# Minibinder contacts on the nuclease SfsA

The binding site on SfsA, a DNA/RNA nuclease from Desulfurococcaceae, is rich in arginine and built largely from loops. A binder has to accommodate those positive charges, find partners for exposed backbone groups and cover scattered nonpolar side chains, all from one small fold. Here that fold is a helical minibinder of 82 residues.

Target sequence: MLKLFKLNNLIKCLLIDRLNRFTVRVVVGGEVSLAHLTNTGRLSEYLISGREGFCSVISGPRLNYRLVAVRDIEGYAILDTLTQSRVFEYLLNHGLIPWLSGCSLRKRNFRLGSEVIDYFLECADGARLVELKSAVLRLGGDFASYPDCPTIRGRRQINALAEYSNVFKSCVVFMASLPNVKSFKPYCLGDPDIPHVMRYASGKGVVFKAINSYLDEEGWVVLGDTDLPVSLEC

Starting binder: MSEEEIEEISRKFLKIMKKAYRSRDYRKFRNNFNEMMDRLIIEGIVPEEVDYDELNPDEMVDYLRKLLGNPILRSAVEEFFE

Here is the predicted structure of the unmutated complex.
Amino acid sequence: MLKLFKLNNLIKCLLIDRLNRFTVRVVVGGEVSLAHLTNTGRLSEYLISGREGFCSVISGPRLNYRLVAVRDIEGYAILDTLTQSRVFEYLLNHGLIPWLSGCSLRKRNFRLGSEVIDYFLECADGARLVELKSAVLRLGGDFASYPDCPTIRGRRQINALAEYSNVFKSCVVFMASLPNVKSFKPYCLGDPDIPHVMRYASGKGVVFKAINSYLDEEGWVVLGDTDLPVSLEC
Amino acid sequence: MSEEEIEEISRKFLKIMKKAYRSRDYRKFRNNFNEMMDRLIIEGIVPEEVDYDELNPDEMVDYLRKLLGNPILRSAVEEFFE
């Protein structure tokens, strides 16, 4: 396992409960506080009362913390999608993604029709669009999976990549940001339409990839695999 | 929280969101929109019947325009559209 970089300004916390989709209640330094959660998933395997996590201090208008990672069997799953994006960009900028060799980040938040795609890359063979999806749901111990709840936005983004495949090469990258996984597969019970959209998009030339990383005991982002095996089958 | 506190916090979110939208930082726009909406739902200021995160950025702006009808939020939302 390769240590990539250490997350700064992390503070240990204990989870209490989820107040709403993007707000969790935590204990930091013995005090109850609110933390922002950027991940849209249900995350019921992680957001368990008493579970240890890592928060970062933020200077937002209301919430003082962002929940970054939560304890897994060993190490921590990185739930925070901003941190997942930072990992992807770090790997890209350091040439650590072999199947994106020769690509550089040109633009973030690329408009594609009515949707927004995370990245526009400039590669030796032309432009490439990249959409990241959080894949921290564990199935059967060894599988990272996406999504853990219905996602109309996710389906629209994947379908947009497919519909524009004659203009842009593209890939969807599942950020399998949890320890001890060997492969990725879609969670069909989470969103029964996702496997159909993914297969359609694959047929149009959209590439599906997965990157495994997680947070260790000391706050290091650890790389597992930049080309985690992907199945499009449930 | 008091209505005045809710208005002030909303104004702070909307200021960040206005800057993010103008610079096409849609990830920052979305994250701040979601955080603000969660707070407003928790405080009972807006209904939780709309899946706000499923909106694209233009749809989020359309929703903010509807908040001009909310007397607690109107002044802060007007500043977003200035």

All structures and outcomes below are computed predictions rather than measurements, so real binding may differ. Each mutant carries one substitution and is compared with the baseline, the best design up to that point.

## Helix 2 at the target's Phe22

Changing binder Asn34 to Leu gives a mutant that scores below the baseline. Both side chains rest against target Phe22, and leucine would ordinarily suit an aromatic neighbour. Elsewhere, however, binder Lys12 and Ile16 come away from target Pro61, and binder Asp38 stops packing against target Asn20. The leucine may shift how the binder sits, at a cost to other parts of the interface. Asn34 stays.

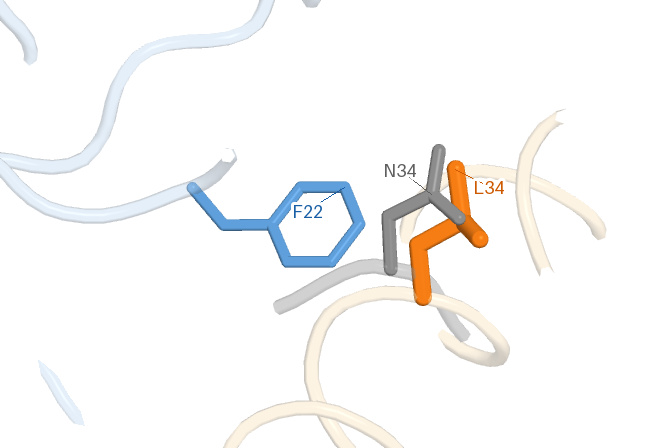
Binder Asn34 to Leu beside target Phe22, with the old side chain in gray, the new one in orange and the target in blue. Here and below, any dashes link polar atoms that lie close in one sampled model; the text goes by what most predictions agree on, which may be fewer bonds.

## Around the target's Arg111 and Arg153

With Asp58 to Trp, in binder helix 3, the design falls far below the baseline. Aspartate forms a salt bridge with target Arg111, whereas the tryptophan mutant cannot be placed reliably on the target. Loss of the charge pair, the bulk of the indole ring or both could be responsible. Asp58 is kept.

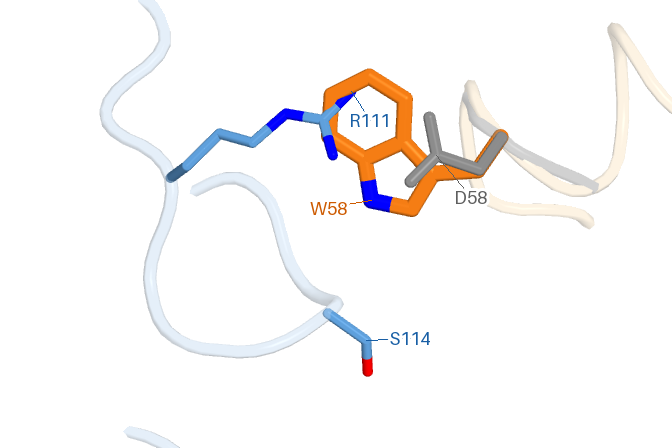
Binder Asp58 to Trp, overlaid on the baseline pose, with target Arg111 and Ser114.

The substitution of Tyr26 to Ala in binder helix 2 scores far below the baseline. Tyrosine lies against target Asn109, Arg111 and Val116 and also hydrogen bonds to Arg111. Alanine leaves only a methyl group to fill that space, and the prediction no longer settles on a binding mode. This suggests that the tyrosine is an anchor, and it is retained.

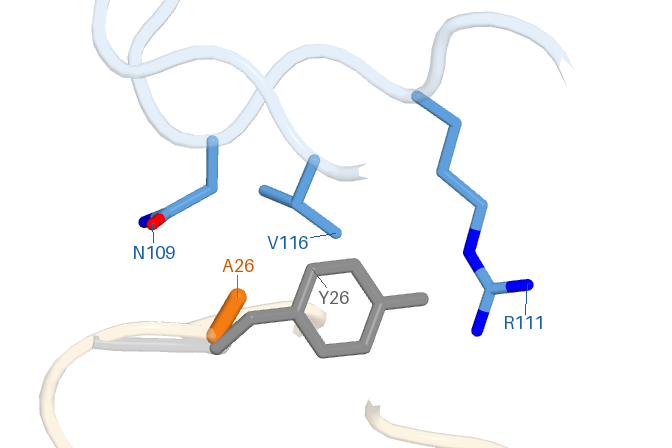
Binder Tyr26 to Ala, superimposed on the baseline pose, among target Asn109, Arg111 and Val116.

One turn along the helix, Arg30 to Val puts the mutant far below the baseline. Binder Arg30 packs against target Arg153, which brings like charges close together and looks unfavorable. Yet with valine the placement of the binder becomes uncertain. Arginines can stack despite their charge, and a short, branched valine may both lose that contact and suit the helix less well. Arg30 remains.

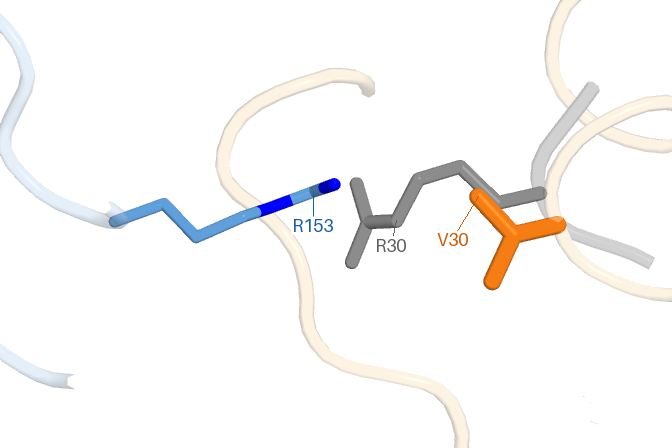
Binder Arg30 to Val next to target Arg153.

Binder Tyr26 to His scores far below the baseline. Histidine is aromatic and can form hydrogen bonds, but no dependable complex is predicted in which it takes over tyrosine's contacts with target Asn109, Arg111 and Val116. Taken with the alanine mutant, this implies that the position needs the larger ring or the reach of its hydroxyl. The baseline keeps tyrosine.

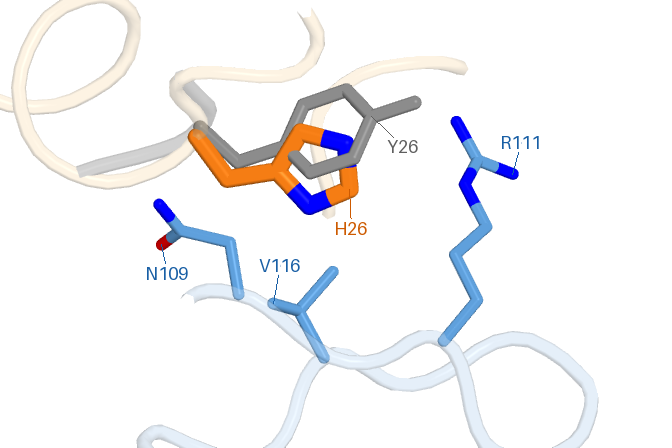
Binder Tyr26 to His, laid onto the baseline pose, with target Asn109, Arg111 and Val116.

In the binder loop before helix 3, Glu54 to Leu lands far below the baseline. Glutamate sits against target Thr151 and Ile152 and hydrogen bonds to the backbone of Ile152 and Arg153, while its own backbone bonds to target Arg156. The leucine mutant has no well-defined position on the target. A likely reason is that a hydrocarbon side chain cannot satisfy the backbone groups at the start of this target helix. Glu54 stays.

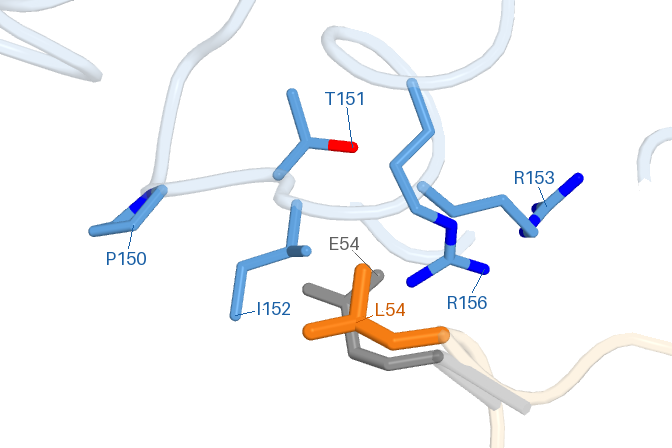
Binder Glu54 to Leu, overlaid on the baseline pose, near target Pro150, Thr151, Ile152, Arg153 and Arg156.

## Helix 2 between the target's Arg62 and Asn20 loops

The mutant carrying binder Asn32 to Tyr scores above the baseline. Asparagine has no consistent partner on the target, but the longer tyrosine reaches target Arg62. An aromatic ring offers a flat surface for an arginine to lie along, which plausibly explains the gain, even though binder Arg24 now approaches the like charge of target Arg111. Tyr32 is carried forward.

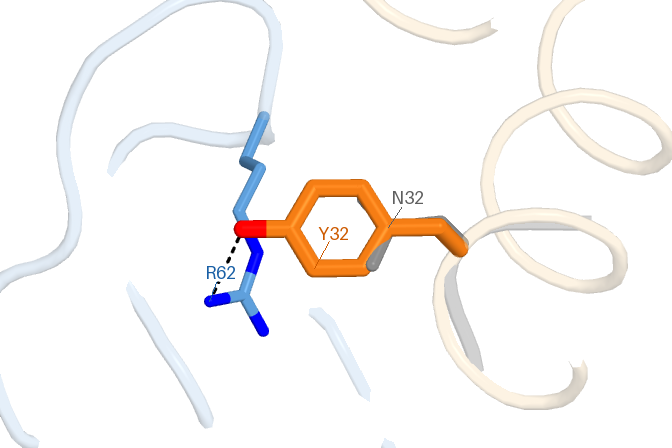
Binder Asn32 to Tyr with target Arg62.

Changing binder Asp38 to Gly lifts the design above the new baseline. Aspartate hydrogen bonds to target Asn20 and Thr23 and to the backbone from Arg21 to Thr23, and it touches Asn20 and Phe22. Glycine makes only a backbone hydrogen bond to Asn20, and binder Ile42 loses its contact with that residue too. Farther away, binder Arg27 gains a salt bridge with target Glu89 and a hydrogen bond to Tyr119, while nearing the positive Arg108.

Removing the side chain may let the helix settle more comfortably and avoid the cost of stripping water from a carboxylate. A rich set of hydrogen bonds does not guarantee that a residue helps. Gly38 joins Tyr32 in the baseline.

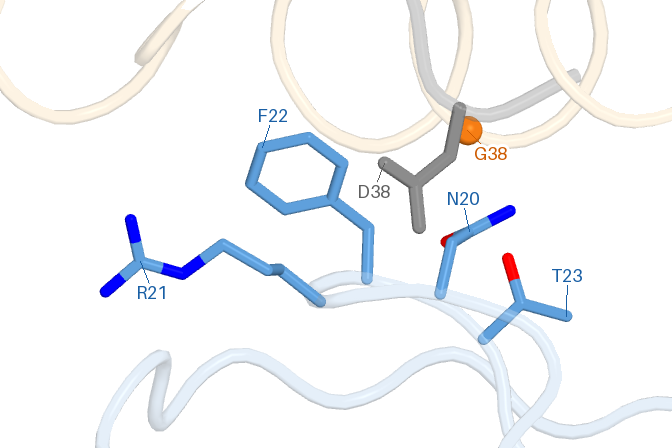
Binder Asp38 to Gly beside target Asn20, Arg21, Phe22 and Thr23.

## Polar contacts at the target's Ser114 and Asp118

Binder Asn56 to Ser scores level with the baseline. This loop asparagine hydrogen bonds to the backbone of target Ser114, whereas the shorter serine only grazes Ser114 and Arg156. The bond seems to contribute little, perhaps because water can replace it. With nothing gained, Asn56 is kept.

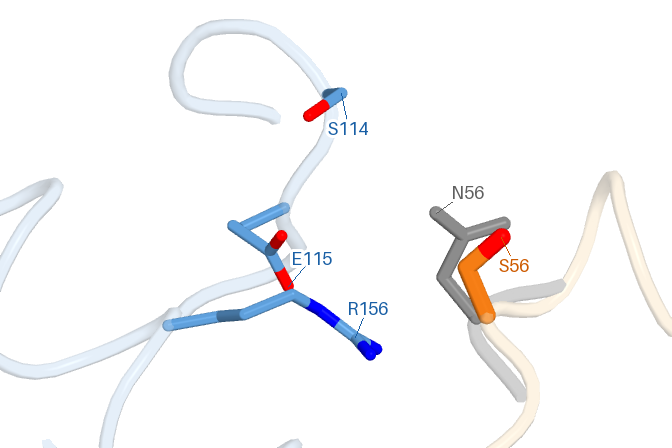
Binder Asn56 to Ser near target Ser114, Glu115 and Arg156.

In binder helix 2, Arg27 to Lys leaves the score essentially unchanged. Lysine preserves the packing against target Leu82, the salt bridge with Asp118 and the backbone hydrogen bond to Asn109. It gives up target Glu89 and Tyr119, but bonds to Ser85 and no longer sits near Arg108. Binder Met37 also loses touch with target Phe22. Either long, positive side chain appears to serve here, and the baseline retains Arg27.

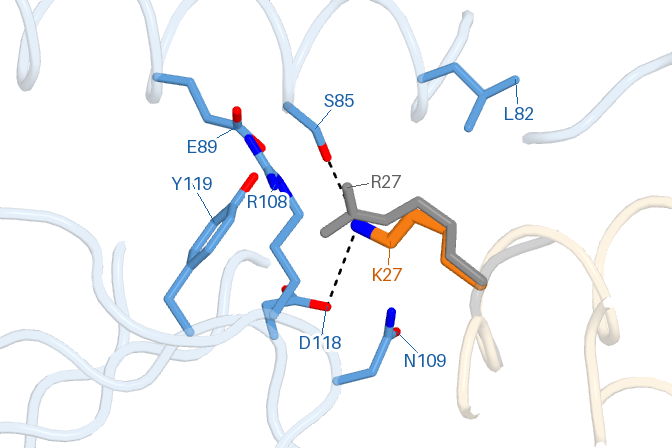
Binder Arg27 to Lys among target Leu82, Ser85, Glu89, Arg108, Asn109, Asp118 and Tyr119.

## From the target's Asn20 loop to Thr151

The substitution of Ile42 to Glu in binder helix 2 scores on a par with the baseline. Isoleucine rests on target Leu19 and Thr23, while glutamate keeps the Leu19 contact and hydrogen bonds to Asn20. Binder Asp53 switches its salt bridge from target Arg153 to Arg21, and binder Phe13 meets target Arg62. Target Arg156 pairs with binder Glu59 but loses its bond to the backbone of binder Glu54. These exchanges may simply cancel, and Ile42 stays.

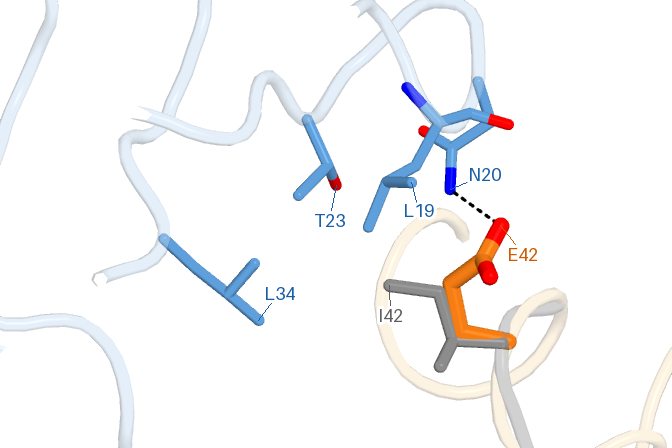
Binder Ile42 to Glu with target Leu19, Asn20, Thr23 and Leu34.

For binder Asn34 to Met, the score is about the same as the baseline's. Methionine keeps the contact with target Phe22 and extends to Thr40, but binder Met37 leaves Phe22, and binder Asp53 trades target Arg153 for Arg21. A flexible methionine may fit more easily than the branched leucine, although the two are tested on different baselines. Neither nonpolar residue improves on Asn34, which remains.

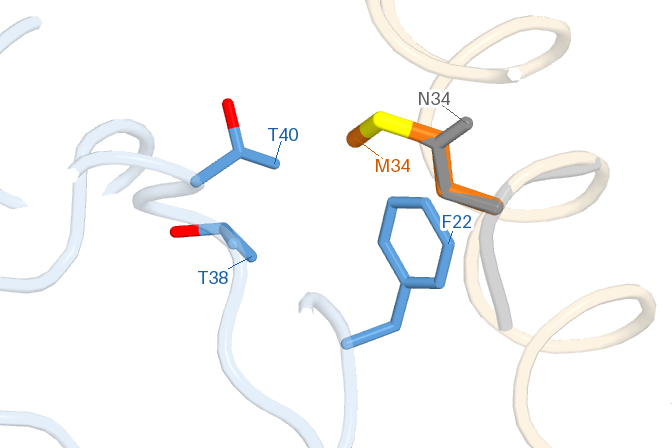
Binder Asn34 to Met beside target Phe22, Thr38 and Thr40.

Binder Glu54 to Gln roughly matches the baseline. Glutamine no longer packs against target Ile152, but it keeps the Thr151 contact, the hydrogen bonds to the backbone of Ile152 and Arg153, and the bond from its own backbone to Arg156. Binder Asp53 moves from target Arg153 to Arg21, binder Glu59 pairs with target Arg156, and binder Met37 parts from target Phe22. Set beside the leucine mutant, this suggests that hydrogen bonding matters more than charge at position 54. Glutamate is kept.

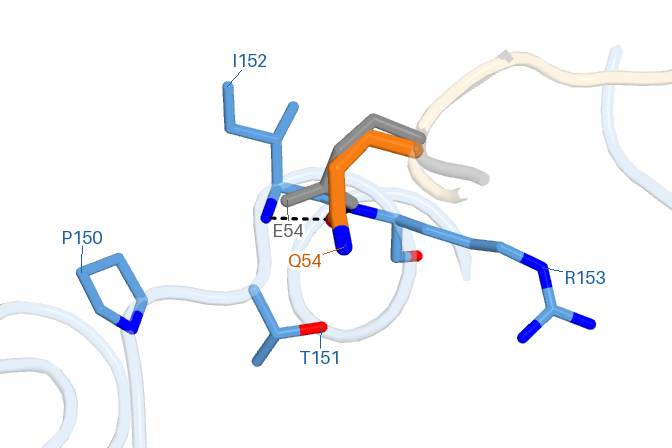
Binder Glu54 to Gln near target Pro150, Thr151, Ile152 and Arg153.

Changing binder Gly38 to Asn drops the design far below the baseline. In place of glycine's backbone bond, asparagine hydrogen bonds to target Asn20 and Thr23 and touches Phe22. Meanwhile binder Met37 loses target Phe22, and binder Ile42 loses target Leu19 and Thr23, although binder Phe13 gains target Arg62. Both aspartate and asparagine score below glycine, so crowding is a likelier explanation than charge alone. Gly38 stays.

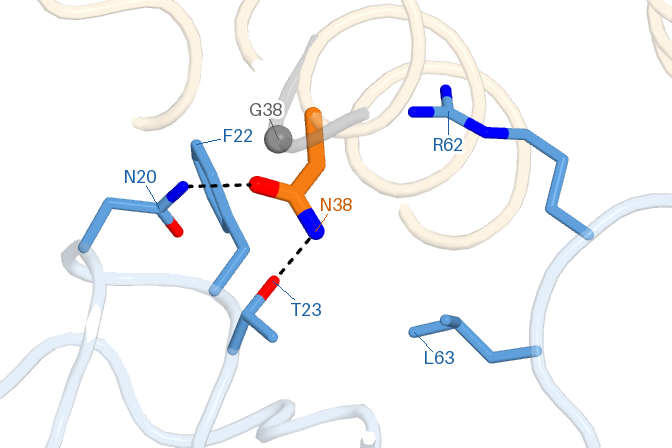
Binder Gly38 to Asn with target Asn20, Phe22, Thr23, Arg62 and Leu63.

## Facing the target's Arg111 and Arg62

In the binder loop before helix 2, Arg24 to Gly scores even with the baseline. The substitution removes a positive charge near target Arg111 and leaves a glycine that just brushes Asn109. Binder Met37 also slips off target Phe22. Any repulsion from this loop arginine is probably mild, and Arg24 is retained.

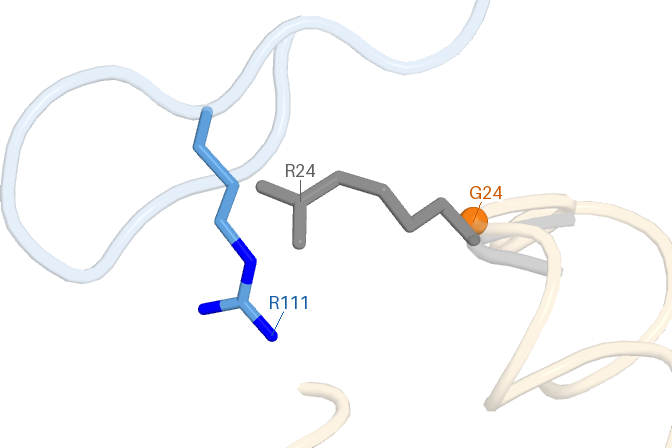
Binder Arg24 to Gly next to target Arg111.

With Arg39 to Phe in binder helix 2, the mutant scores above the baseline. The original arginine sits close to the like charge of target Arg62, whereas phenylalanine packs against that side chain. Binder Phe13 also meets Arg62, binder Tyr32 rests on target Pro61, and binder Asp51 touches target Arg21, while binder Asp53 loses its salt bridge with target Arg153. The gain probably reflects both relief of repulsion and added aromatic packing, which this mutant cannot separate. Phe39 is carried forward.

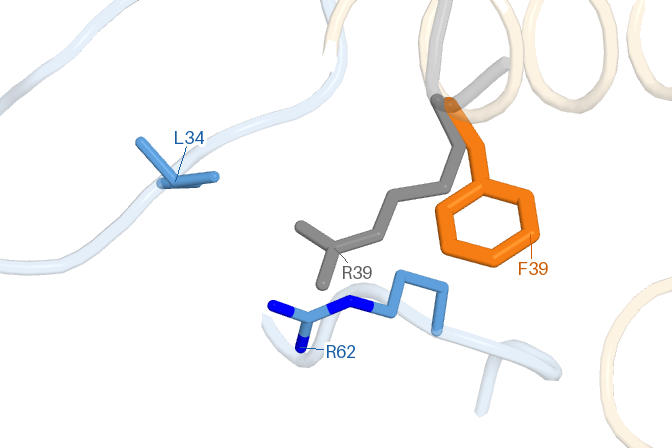
Binder Arg39 to Phe with target Leu34 and Arg62.

## The whole interface

The best design combines Asn32 to Tyr, Asp38 to Gly and Arg39 to Phe. It scores far above the starting binder, and its interface is predicted with confidence.

Final binder: MSEEEIEEISRKFLKIMKKAYRSRDYRKFRNYFNEMMGFLIIEGIVPEEVDYDELNPDEMVDYLRKLLGNPILRSAVEEFFE

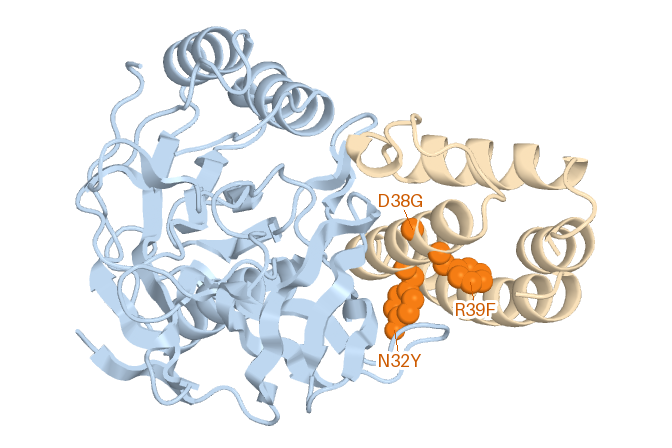
The final complex, with the target in pale blue, the binder in pale orange and the side chains that differ from the start as orange spheres.

The predictions favor a binder anchored by Tyr26 and Asp58 around target Arg111, with the long Arg30 against target Arg153. Binder position 54 suits a side chain that can hydrogen bond to the target backbone, either glutamate or glutamine. Position 27 accepts arginine or lysine opposite target Asp118. Aromatic residues are favored at binder positions 32 and 39, facing target Pro61 and Arg62, and glycine at position 38, where helix 2 passes the target's Asn20 loop.

The same predictions argue against smaller residues at binder position 26, valine at 30, leucine at 34 or 54, tryptophan at 58, and aspartate or asparagine at 38. Like charges are best judged one at a time, since replacing a binder arginine near a target arginine can help, do nothing or cost a great deal, depending on the position and the replacement.